# Fitting an antibody to a NIL domain

How can an antibody grip a surface where opposite charges sit side by side, close to aromatic rings? Its side chains must pack against the nonpolar parts while replacing the hydrogen bonds that the charges make with water. The target is a NIL domain-containing protein from Planctomycetota.

Target: MSQGKRFFSMTFSQQLVNEPILHSISSKFGVEFNIVSANVSDSFGNLSLSLAGEDDKLQAALTYLRERGVDIEELPQPVNV

Starting antibody Fv: VH: QVQLVQSGAEVKKPGSSVKVSCKASGGSFSVYNLSWVRQAPGQGLEWMGWIIAAYDDTNYAQKFQGRVIITADESSNTAYMELNSLKSEDTAVYYCAKRFTVEDSPTKSTSSGGFDIWGQGTMVTVSS VL: DIVLTQTPLSLPVSLGDQASISCRSSQSLLFSKGNNRLHWYLQKPGQSPKLLIYKASSRFSGVPDRFSGSGSGTDFTLKISRVEAEDLGVYFCSQGAGYDPPTFGAGTKLELK

A model of the two together, with the target as the first chain:
């Protein structure tokens, strides 16, 4: 059984905002994502989202995002537990 | 720790091409963002492009779009940068370089840092 | 295209002096939660650049504590508290992470008077 969702804050450059990066990680790694919130500024975009999948696939997806220049922070479980 | 070793110096004529290799040892480079950066004599550093070999993702600087091809051979743990239609202003030392992952355990944060590992550089001289 | 402007371009010093190098960015380099995507390198003659400071203020492994970085947003400073002979060379600031095209300052040559 897949264990619970993990939650992240991810910060993107303005240039990366126009690329379907989340779709790419879903197709490349087989992870599921849900966007919780999104904010865009002049300099960067930020997403709060959940990821779910096998541990090794999730780690590979996170590694890929970092190498594409995404800053990642893991968040605690949201209030709706 | 990963180490990057590049091919030897080359002398080329204008209009020809050069292909510089960058072999990783001490670990696979395939999941890393591996960049190519050049430095003309007495000048600053100029980024040319990157590859993430495991996913065949590339990105090229606009200045080099159409002239540069960055590839990798995962079986030999080697990346390549090919620059076509060489001009005298392409005379430079060419570097491959890798970024490191920055982790902050208290905040559970990760980010990509600066280039922590550089190849030794490959001098390419373009002259008539 | 993020432009990095270094000042000065040449910095003559005596050994033991404090040295200070400025890097100014055409755009804010501040990303998530105080993460400034600004890095400093030293290139000695005939060598590859070596990372000194990452994310504006963090010293890379093995870098002596006489090197310090500061600043946020668009204005950044590298300081050397007491210059040693091994510190001579060209210092570059650089911006970026993975996806965005990194750019570099023109360099500051730290040299003996």
């Amino acid at each position: 059984m897949s264990q619970g969702k993990r939650f992240f804050s991810m910060t993107f450059s303005q240039q990366l905002v126009n690329e379907p990066i989340l779709h790419s990680i879903s197709s490349k790694f087989g992870v599921e994502f849900n966007i919780v919130s999104a904010n865009v500024s002049d300099s960067f975009g930020n997403l709060s989202l959940s990821l779910a999948g096998e541990d090794d696939k999730l780690q590979a997806a996170l590694t890929y995002l970092r190498e594409r220049g995404v800053d990642i922070e893991e968040l605690p479980q949201p209030v709706n537990v | 720790q990963v180490q990057l070793v590049q091919s030897g110096a080359e002398v080329k004529k204008p209009g020809s091409s050069v292909k510089v290799s960058c072999k990783a040892s001490g670990g696979s480079f395939s999941v890393y963002n591996l960049s190519w950066v050049r430095q003309a004599p007495g000048q600053g550093l100029e980024w040319m492009g990157w590859i993430i070999a495991a996913y065949d993702d590339t990105n090229y600087a606009q200045k080099f779009q159409g002239r540069v091809i960055i590839t990798a051979d995962e079986s030999s743990n080697t990346a390549y940068m090919e620059l076509n239609s060489l001009k005298s202003e392409d005379t430079a030392v060419y570097y491959c370089a890798k970024r490191f992952t920055v982790e902050d355990s208290p905040t559970k944060s990760t980010s990509s840092g600066g280039f922590d590992i550089w190849g030794q550089g490959t001098m390419v001289t373009v002259s008539s | 295209d993020i432009v990095l402007t270094q000042t000065p371009l040449s910095l003559p010093v005596s050994l033991g002096d404090q040295a200070s190098i400025s890097c100014r960015s055409s755009q804010s380099l501040l990303f998530s939660k105080g993460n400034n995507r600004l890095h400093w390198y030293l290139q000695k003659p005939g060598q590859s650049p070596k990372l000194l400071i990452y994310k504006a203020s963090s010293r890379f492994s093995g870098v002596p504590d006489r090197f310090s970085g500061s600043g946020s947003g668009t204005d950044f400073t590298l300081k050397i508290s007491r210059v040693e002979a091994e510190d001579l060379g060209v210092y570059f600031c650089s911006q970026g992470a993975g996806y965005d095209p990194p750019t570099f300052g023109a360099g500051t040559k730290l040299e003996l008077k």

All structures and outcomes here are computed, and none has been tested experimentally. Binder residues are marked HC (heavy chain) or LC (light chain) and numbered sequentially along each chain; unmarked residues are the target's.

## HC T110S and S112L

Q: In CDR-H3, HC Thr110 hydrogen-bonds to Arg66 and the Ile72 backbone, while HC Ser112 grazes Arg66 and Asp71. Should these mutations keep, gain or lose predicted binding?

A: A gain is predicted, and both are carried forward. HC Ser110 preserves the bonds, and HC Leu112 packs against Arg66 and Glu67. Covering their hydrocarbon stems may help, though neither mutation is tested alone.

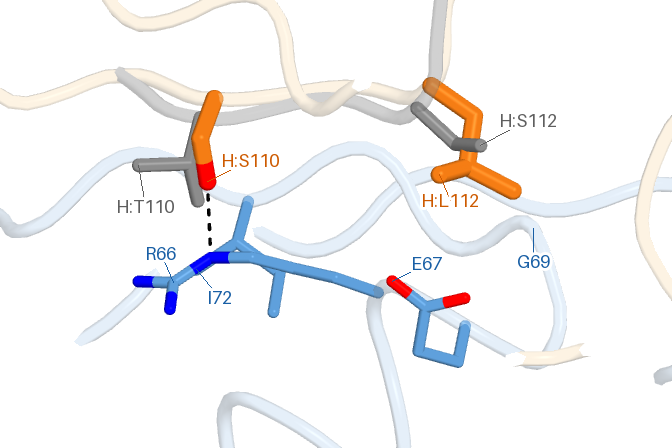
HC T110S and S112L near Arg66, Glu67 and Ile72, with old side chains gray, new ones orange and target residues blue. These views use one predicted model apiece and draw its polar contacts as dashes; a bond that most other predictions lack is treated as absent in the text.

## HC Y55T and S111I

Q: HC Tyr55 in CDR-H2 rests against Phe29 and Tyr64, and HC Ser111 against Asp71. Does this candidate have better predicted affinity than the best design so far?

A: No, about equal, so it is set aside. HC Thr55 keeps both neighbours and adds Lys28; HC Ile111 still meets Asp71. The ring seems dispensable.

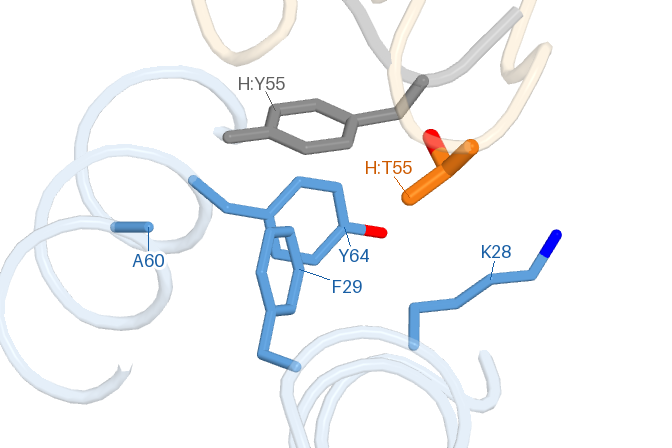
HC Y55T beside Lys28, Phe29 and Tyr64.

## LC F31W and D100Y

Q: LC Phe31 in CDR-L1 covers Thr11, Phe12, Ser13 and Phe44; LC Asp100 in CDR-L3 brushes Ser13 and Gln15. Do larger aromatics strengthen modelled binding?

A: No, it weakens. LC Trp31 adds a hydrogen bond to Asp71 and LC Tyr100 packs on Ser13 and Gln15, but HC Lys108 leaves Glu74. The bulk may displace CDR-H3.

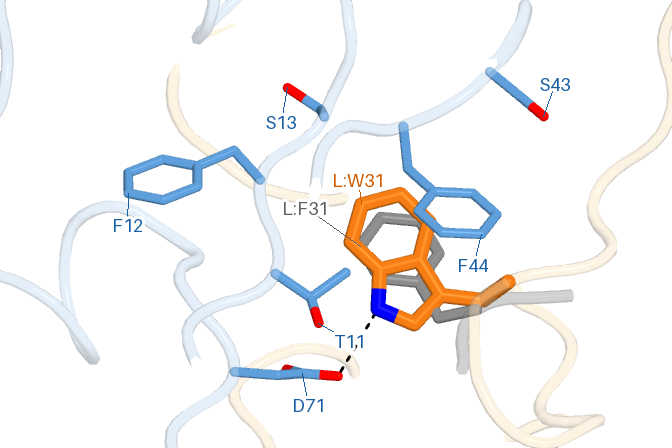
LC F31W among Thr11, Phe12, Ser13, Phe44 and Asp71.

## HC S110G and LC G98A

Q: HC Ser110 bonds to Arg66 and Ile72; LC Gly98 skims Arg68 and Gly69. Is my colleague right to expect poorer binding from this candidate?

A: Yes, the prediction agrees. HC Gly110 holds only the Ile72 backbone, and LC Ala98 adds nothing. Losing the hydroxyl may be costly, although other CDR-H3 residues now reach Arg66.

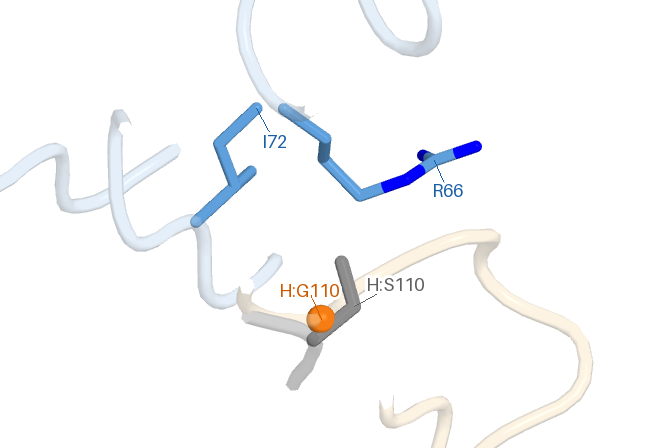
HC S110G near Arg66 and Ile72.

## HC T101I and S110A

Q: HC Thr101 lightly touches Arg66 and Glu67, while HC Ser110 hydrogen-bonds to Arg66. Do nonpolar replacements improve the binder?

A: Apparently not; predicted binding worsens. Both pack against Arg66, but the hydrogen bond disappears, suggesting that packing cannot replace a polar partner here.

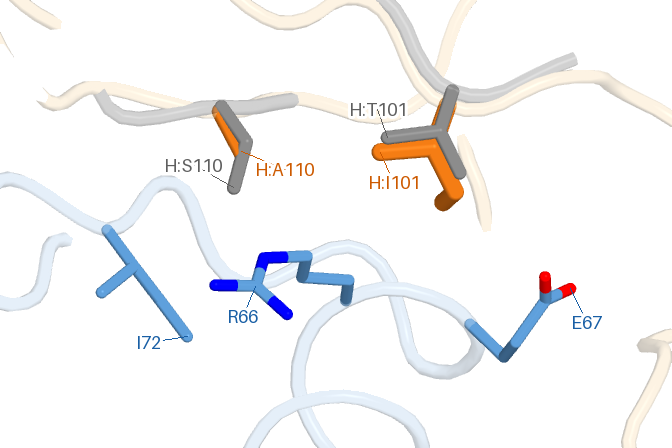
HC T101I and S110A by Arg66, Glu67 and Ile72.

## HC I52P and Y55I

Q: In CDR-H2, HC Ile52 nestles against Tyr64, Glu67 and Arg68, and HC Tyr55 against Phe29 and Tyr64. What is expected to happen to binding?

A: A large loss is predicted. HC Pro52 makes no lasting contact, HC Ile55 trades Phe29 for Lys28, and CDR-H1 loses contacts. Proline may both leave a gap and distort the loop.

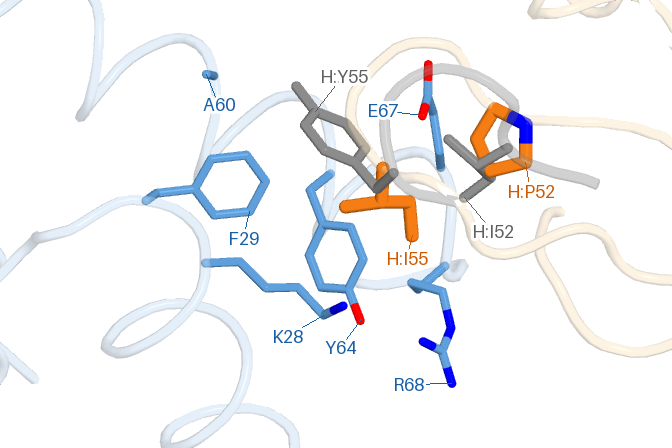
HC I52P and Y55I facing Lys28, Phe29, Tyr64, Glu67 and Arg68.

## HC T107P and S109R

Q: HC Thr107 grazes Glu73 and Glu74, and HC Ser109 lies against Glu73. Do these mutations give better predicted affinity?

A: No, about equal, and neither is kept. Both pack on Glu73, and HC Arg109 forms a salt bridge with it. Lost packing on Asp71 and Glu74 may offset this.

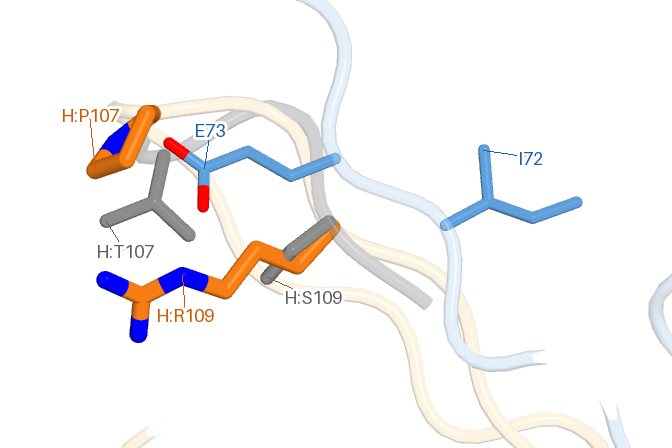
HC T107P and S109R near Ile72 and Glu73.

## HC D57W and K108Y

Q: HC Asp57 hydrogen-bonds to Tyr64 and pairs with Arg68; HC Lys108 holds Glu74 through backbone bonding and packing. Do aromatics bring stronger modelled binding?

A: No, it weakens greatly. HC Trp57 spreads over Phe29, Ala60, Thr63 and Tyr64, while HC Tyr108 makes only glancing contact. The added surface probably cannot repay the lost polar bonds.

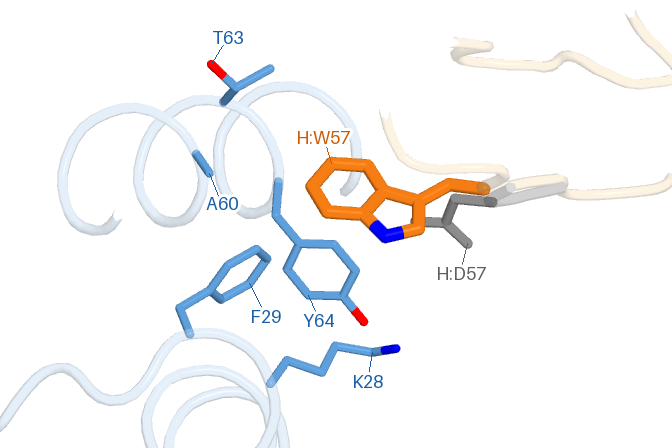
HC D57W near Phe29, Ala60, Thr63 and Tyr64, with the old binder laid onto the new pose.

## HC W50I and S110H

Q: HC Trp50 lies against Arg68, and HC Ser110 bonds to Arg66. Is my colleague right to expect this candidate to bind more poorly?

A: Yes, far more poorly in the prediction. HC Ile50 loses touch with the target, and HC His110 packs on Arg66 without the hydrogen bond. Aromatic faces suit arginine, so both losses may count.

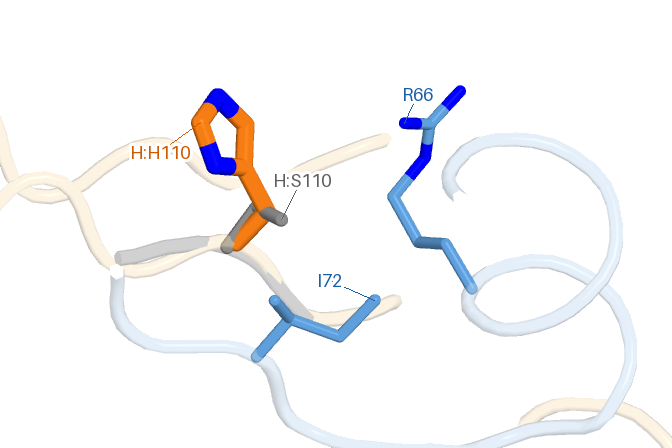
HC S110H beside Arg66 and Ile72.

## HC F100L and P106S

Q: In CDR-H3, neither HC Phe100 nor HC Pro106 steadily touches the target. Does changing them improve the binder?

A: It appears so: predicted binding strengthens, and both join the best design so far. Neither new residue makes steady contact, but HC Glu103 gains a salt bridge to Arg66 and LC Asp100 packs on Gln15. Perhaps the loop settles differently.

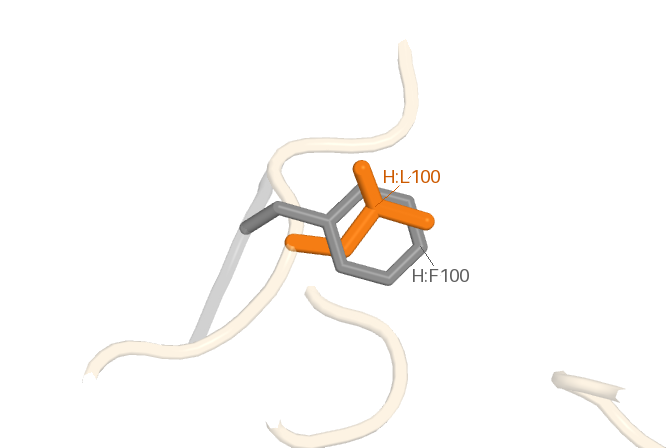
HC F100L, with no target residue close enough to draw.

## HC V31N and Y32N

Q: In CDR-H1, HC Val31 touches Thr63 and HC Tyr32 touches Glu67. Are asparagines expected to keep, gain or lose binding?

A: They are predicted to keep it, and are not adopted. HC Asn31 largely lets go, while HC Asn32 hydrogen-bonds to Glu67, possibly an even trade.

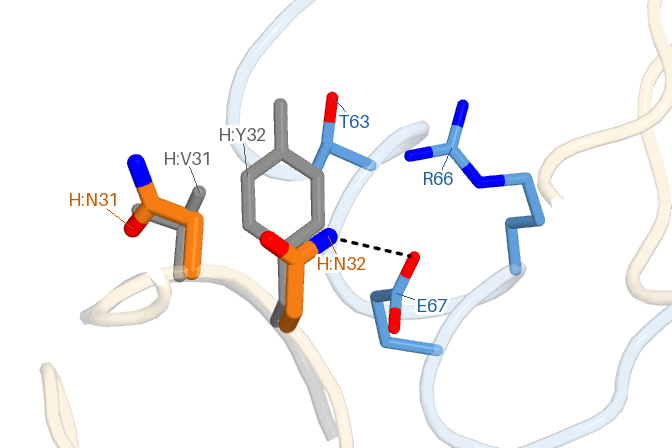
HC V31N and Y32N near Thr63, Arg66 and Glu67.

## HC I52L and K108S

Q: HC Ile52 packs on Tyr64, Glu67 and Arg68, and HC Lys108 holds Glu74. Does this candidate have better predicted affinity?

A: No, poorer. Both replacements keep those contacts, so the cause is unclear, though HC Val31 and HC Tyr32 slip off the helix.

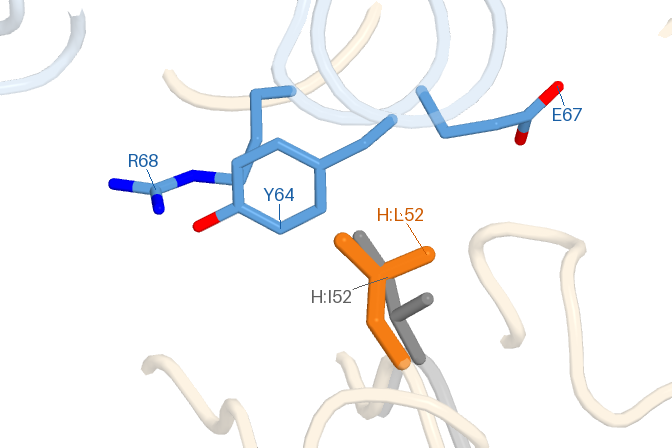
HC I52L against Tyr64, Glu67 and Arg68.

## HC I52Y and LC N35H

Q: HC Ile52 sits against Tyr64, Glu67 and Arg68, while LC Asn35 in CDR-L1 hydrogen-bonds to Asp71. Do rings here strengthen modelled binding?

A: No, it weakens. HC Tyr52 misses Arg68, LC His35 loses Asp71, and CDR-H1 slips again. Either ring may fit poorly.

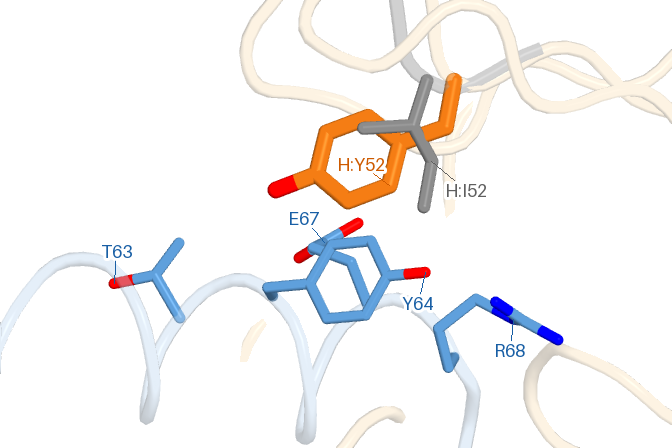
HC I52Y near Tyr64, Glu67 and Arg68.

## HC Y32F and LC Y99R

Q: HC Tyr32 touches Glu67. LC Tyr99 in CDR-L3 covers Gln15 and Leu16 and bonds to Glu19 and the Arg68 backbone. Is my colleague right to expect poorer binding?

A: No, predicted binding is comparable, and the best design so far stands. HC Phe32 still meets Glu67. LC Arg99 keeps Leu16 and the backbone bond, and its salt bridge to Glu19 may compensate for reduced packing.

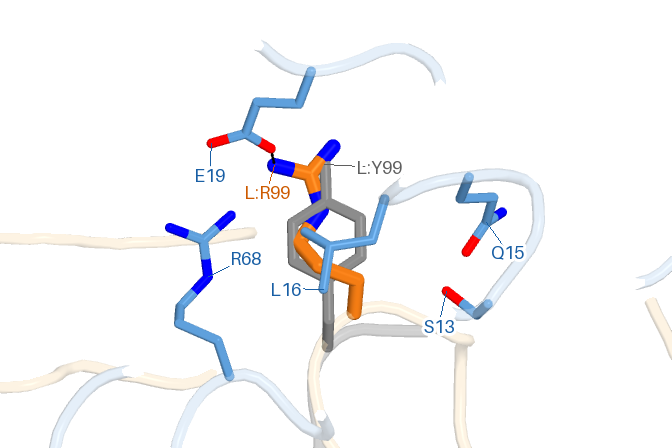
LC Y99R among Gln15, Leu16, Glu19 and Arg68.

## HC I52H and S111H

Q: HC Ile52 contacts Tyr64, Glu67 and Arg68, and HC Ser111 contacts Asp71. Do histidines improve the binder?

A: Apparently not; predicted binding worsens. HC His111 retains Asp71, but HC His52 misses Arg68 and CDR-H1 loosens. Isoleucine's shape may help seat both loops on the helix.

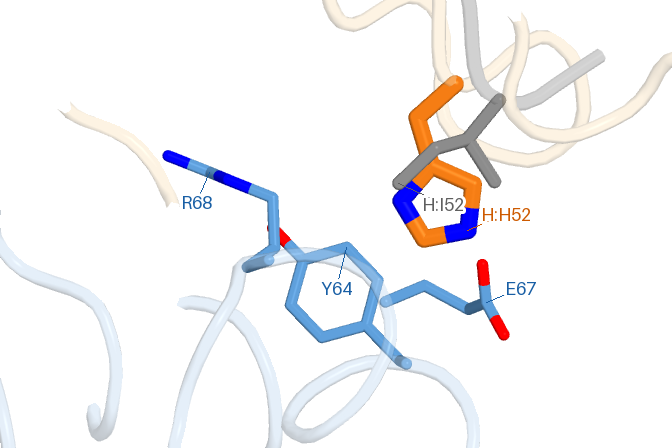
HC I52H near Tyr64, Glu67 and Arg68.

## HC E103L and L112Y

Q: HC Glu103 forms a salt bridge with Arg66, and HC Leu112 packs on Arg66 and Glu67. Is this candidate expected to keep, gain or lose binding?

A: A loss is predicted. HC Leu103 touches Arg66 without pairing its charge, and HC Tyr112 merely brushes Asp71. Either loss could be responsible.

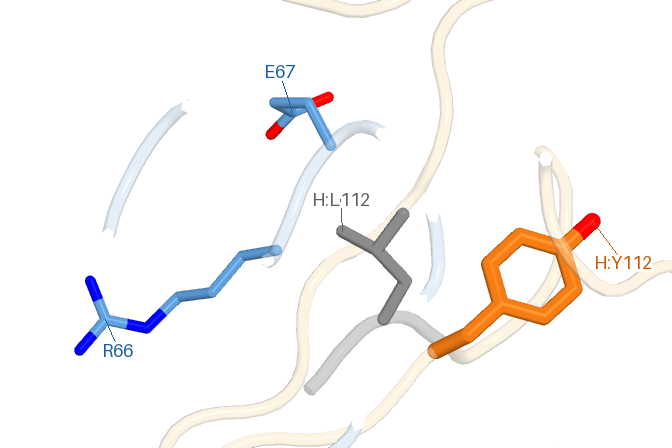
HC L112Y near Arg66 and Glu67.

## What this target wants

The best design overall carries HC F100L, P106S, T110S and S112L, and is predicted to bind far better than the start.

Final design: VH: QVQLVQSGAEVKKPGSSVKVSCKASGGSFSVYNLSWVRQAPGQGLEWMGWIIAAYDDTNYAQKFQGRVIITADESSNTAYMELNSLKSEDTAVYYCAKRLTVEDSSTKSSSLGGFDIWGQGTMVTVSS VL: DIVLTQTPLSLPVSLGDQASISCRSSQSLLFSKGNNRLHWYLQKPGQSPKLLIYKASSRFSGVPDRFSGSGSGTDFTLKISRVEAEDLGVYFCSQGAGYDPPTFGAGTKLELK

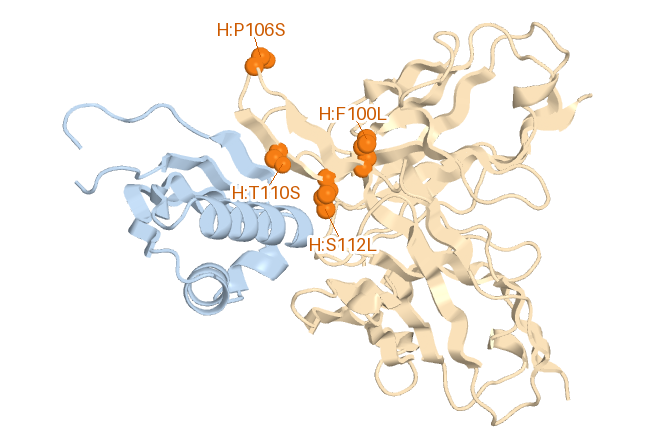
The final complex, with the target pale blue, the binder pale orange and mutated side chains as orange spheres.

Because mutations come in pairs, preferences at single positions are inferences. Along the helix, the predictions favor isoleucine at HC 52, tryptophan at HC 50 against Arg68, and aspartate at HC 57 for Tyr64 and Arg68. Around Arg66, they favor a small hydroxyl side chain at HC 110, an acid at HC 103 and leucine at HC 112.

On the strands, HC 108 and HC 110 bond backbone to backbone with Glu74 and Ile72. LC Phe31 covers the patch around Phe12 and Phe44, while LC Ser32, LC Asn35 and LC Arg37 supply polar partners for Asp71.

HC 31, 32, 55, 107 and 109 and LC 99 appear more tolerant, and CDR-H3 residues outside the interface can still matter. The predictions argue against replacing HC Ile52, removing the hydroxyl at HC 110, or trading salt bridges for nonpolar bulk.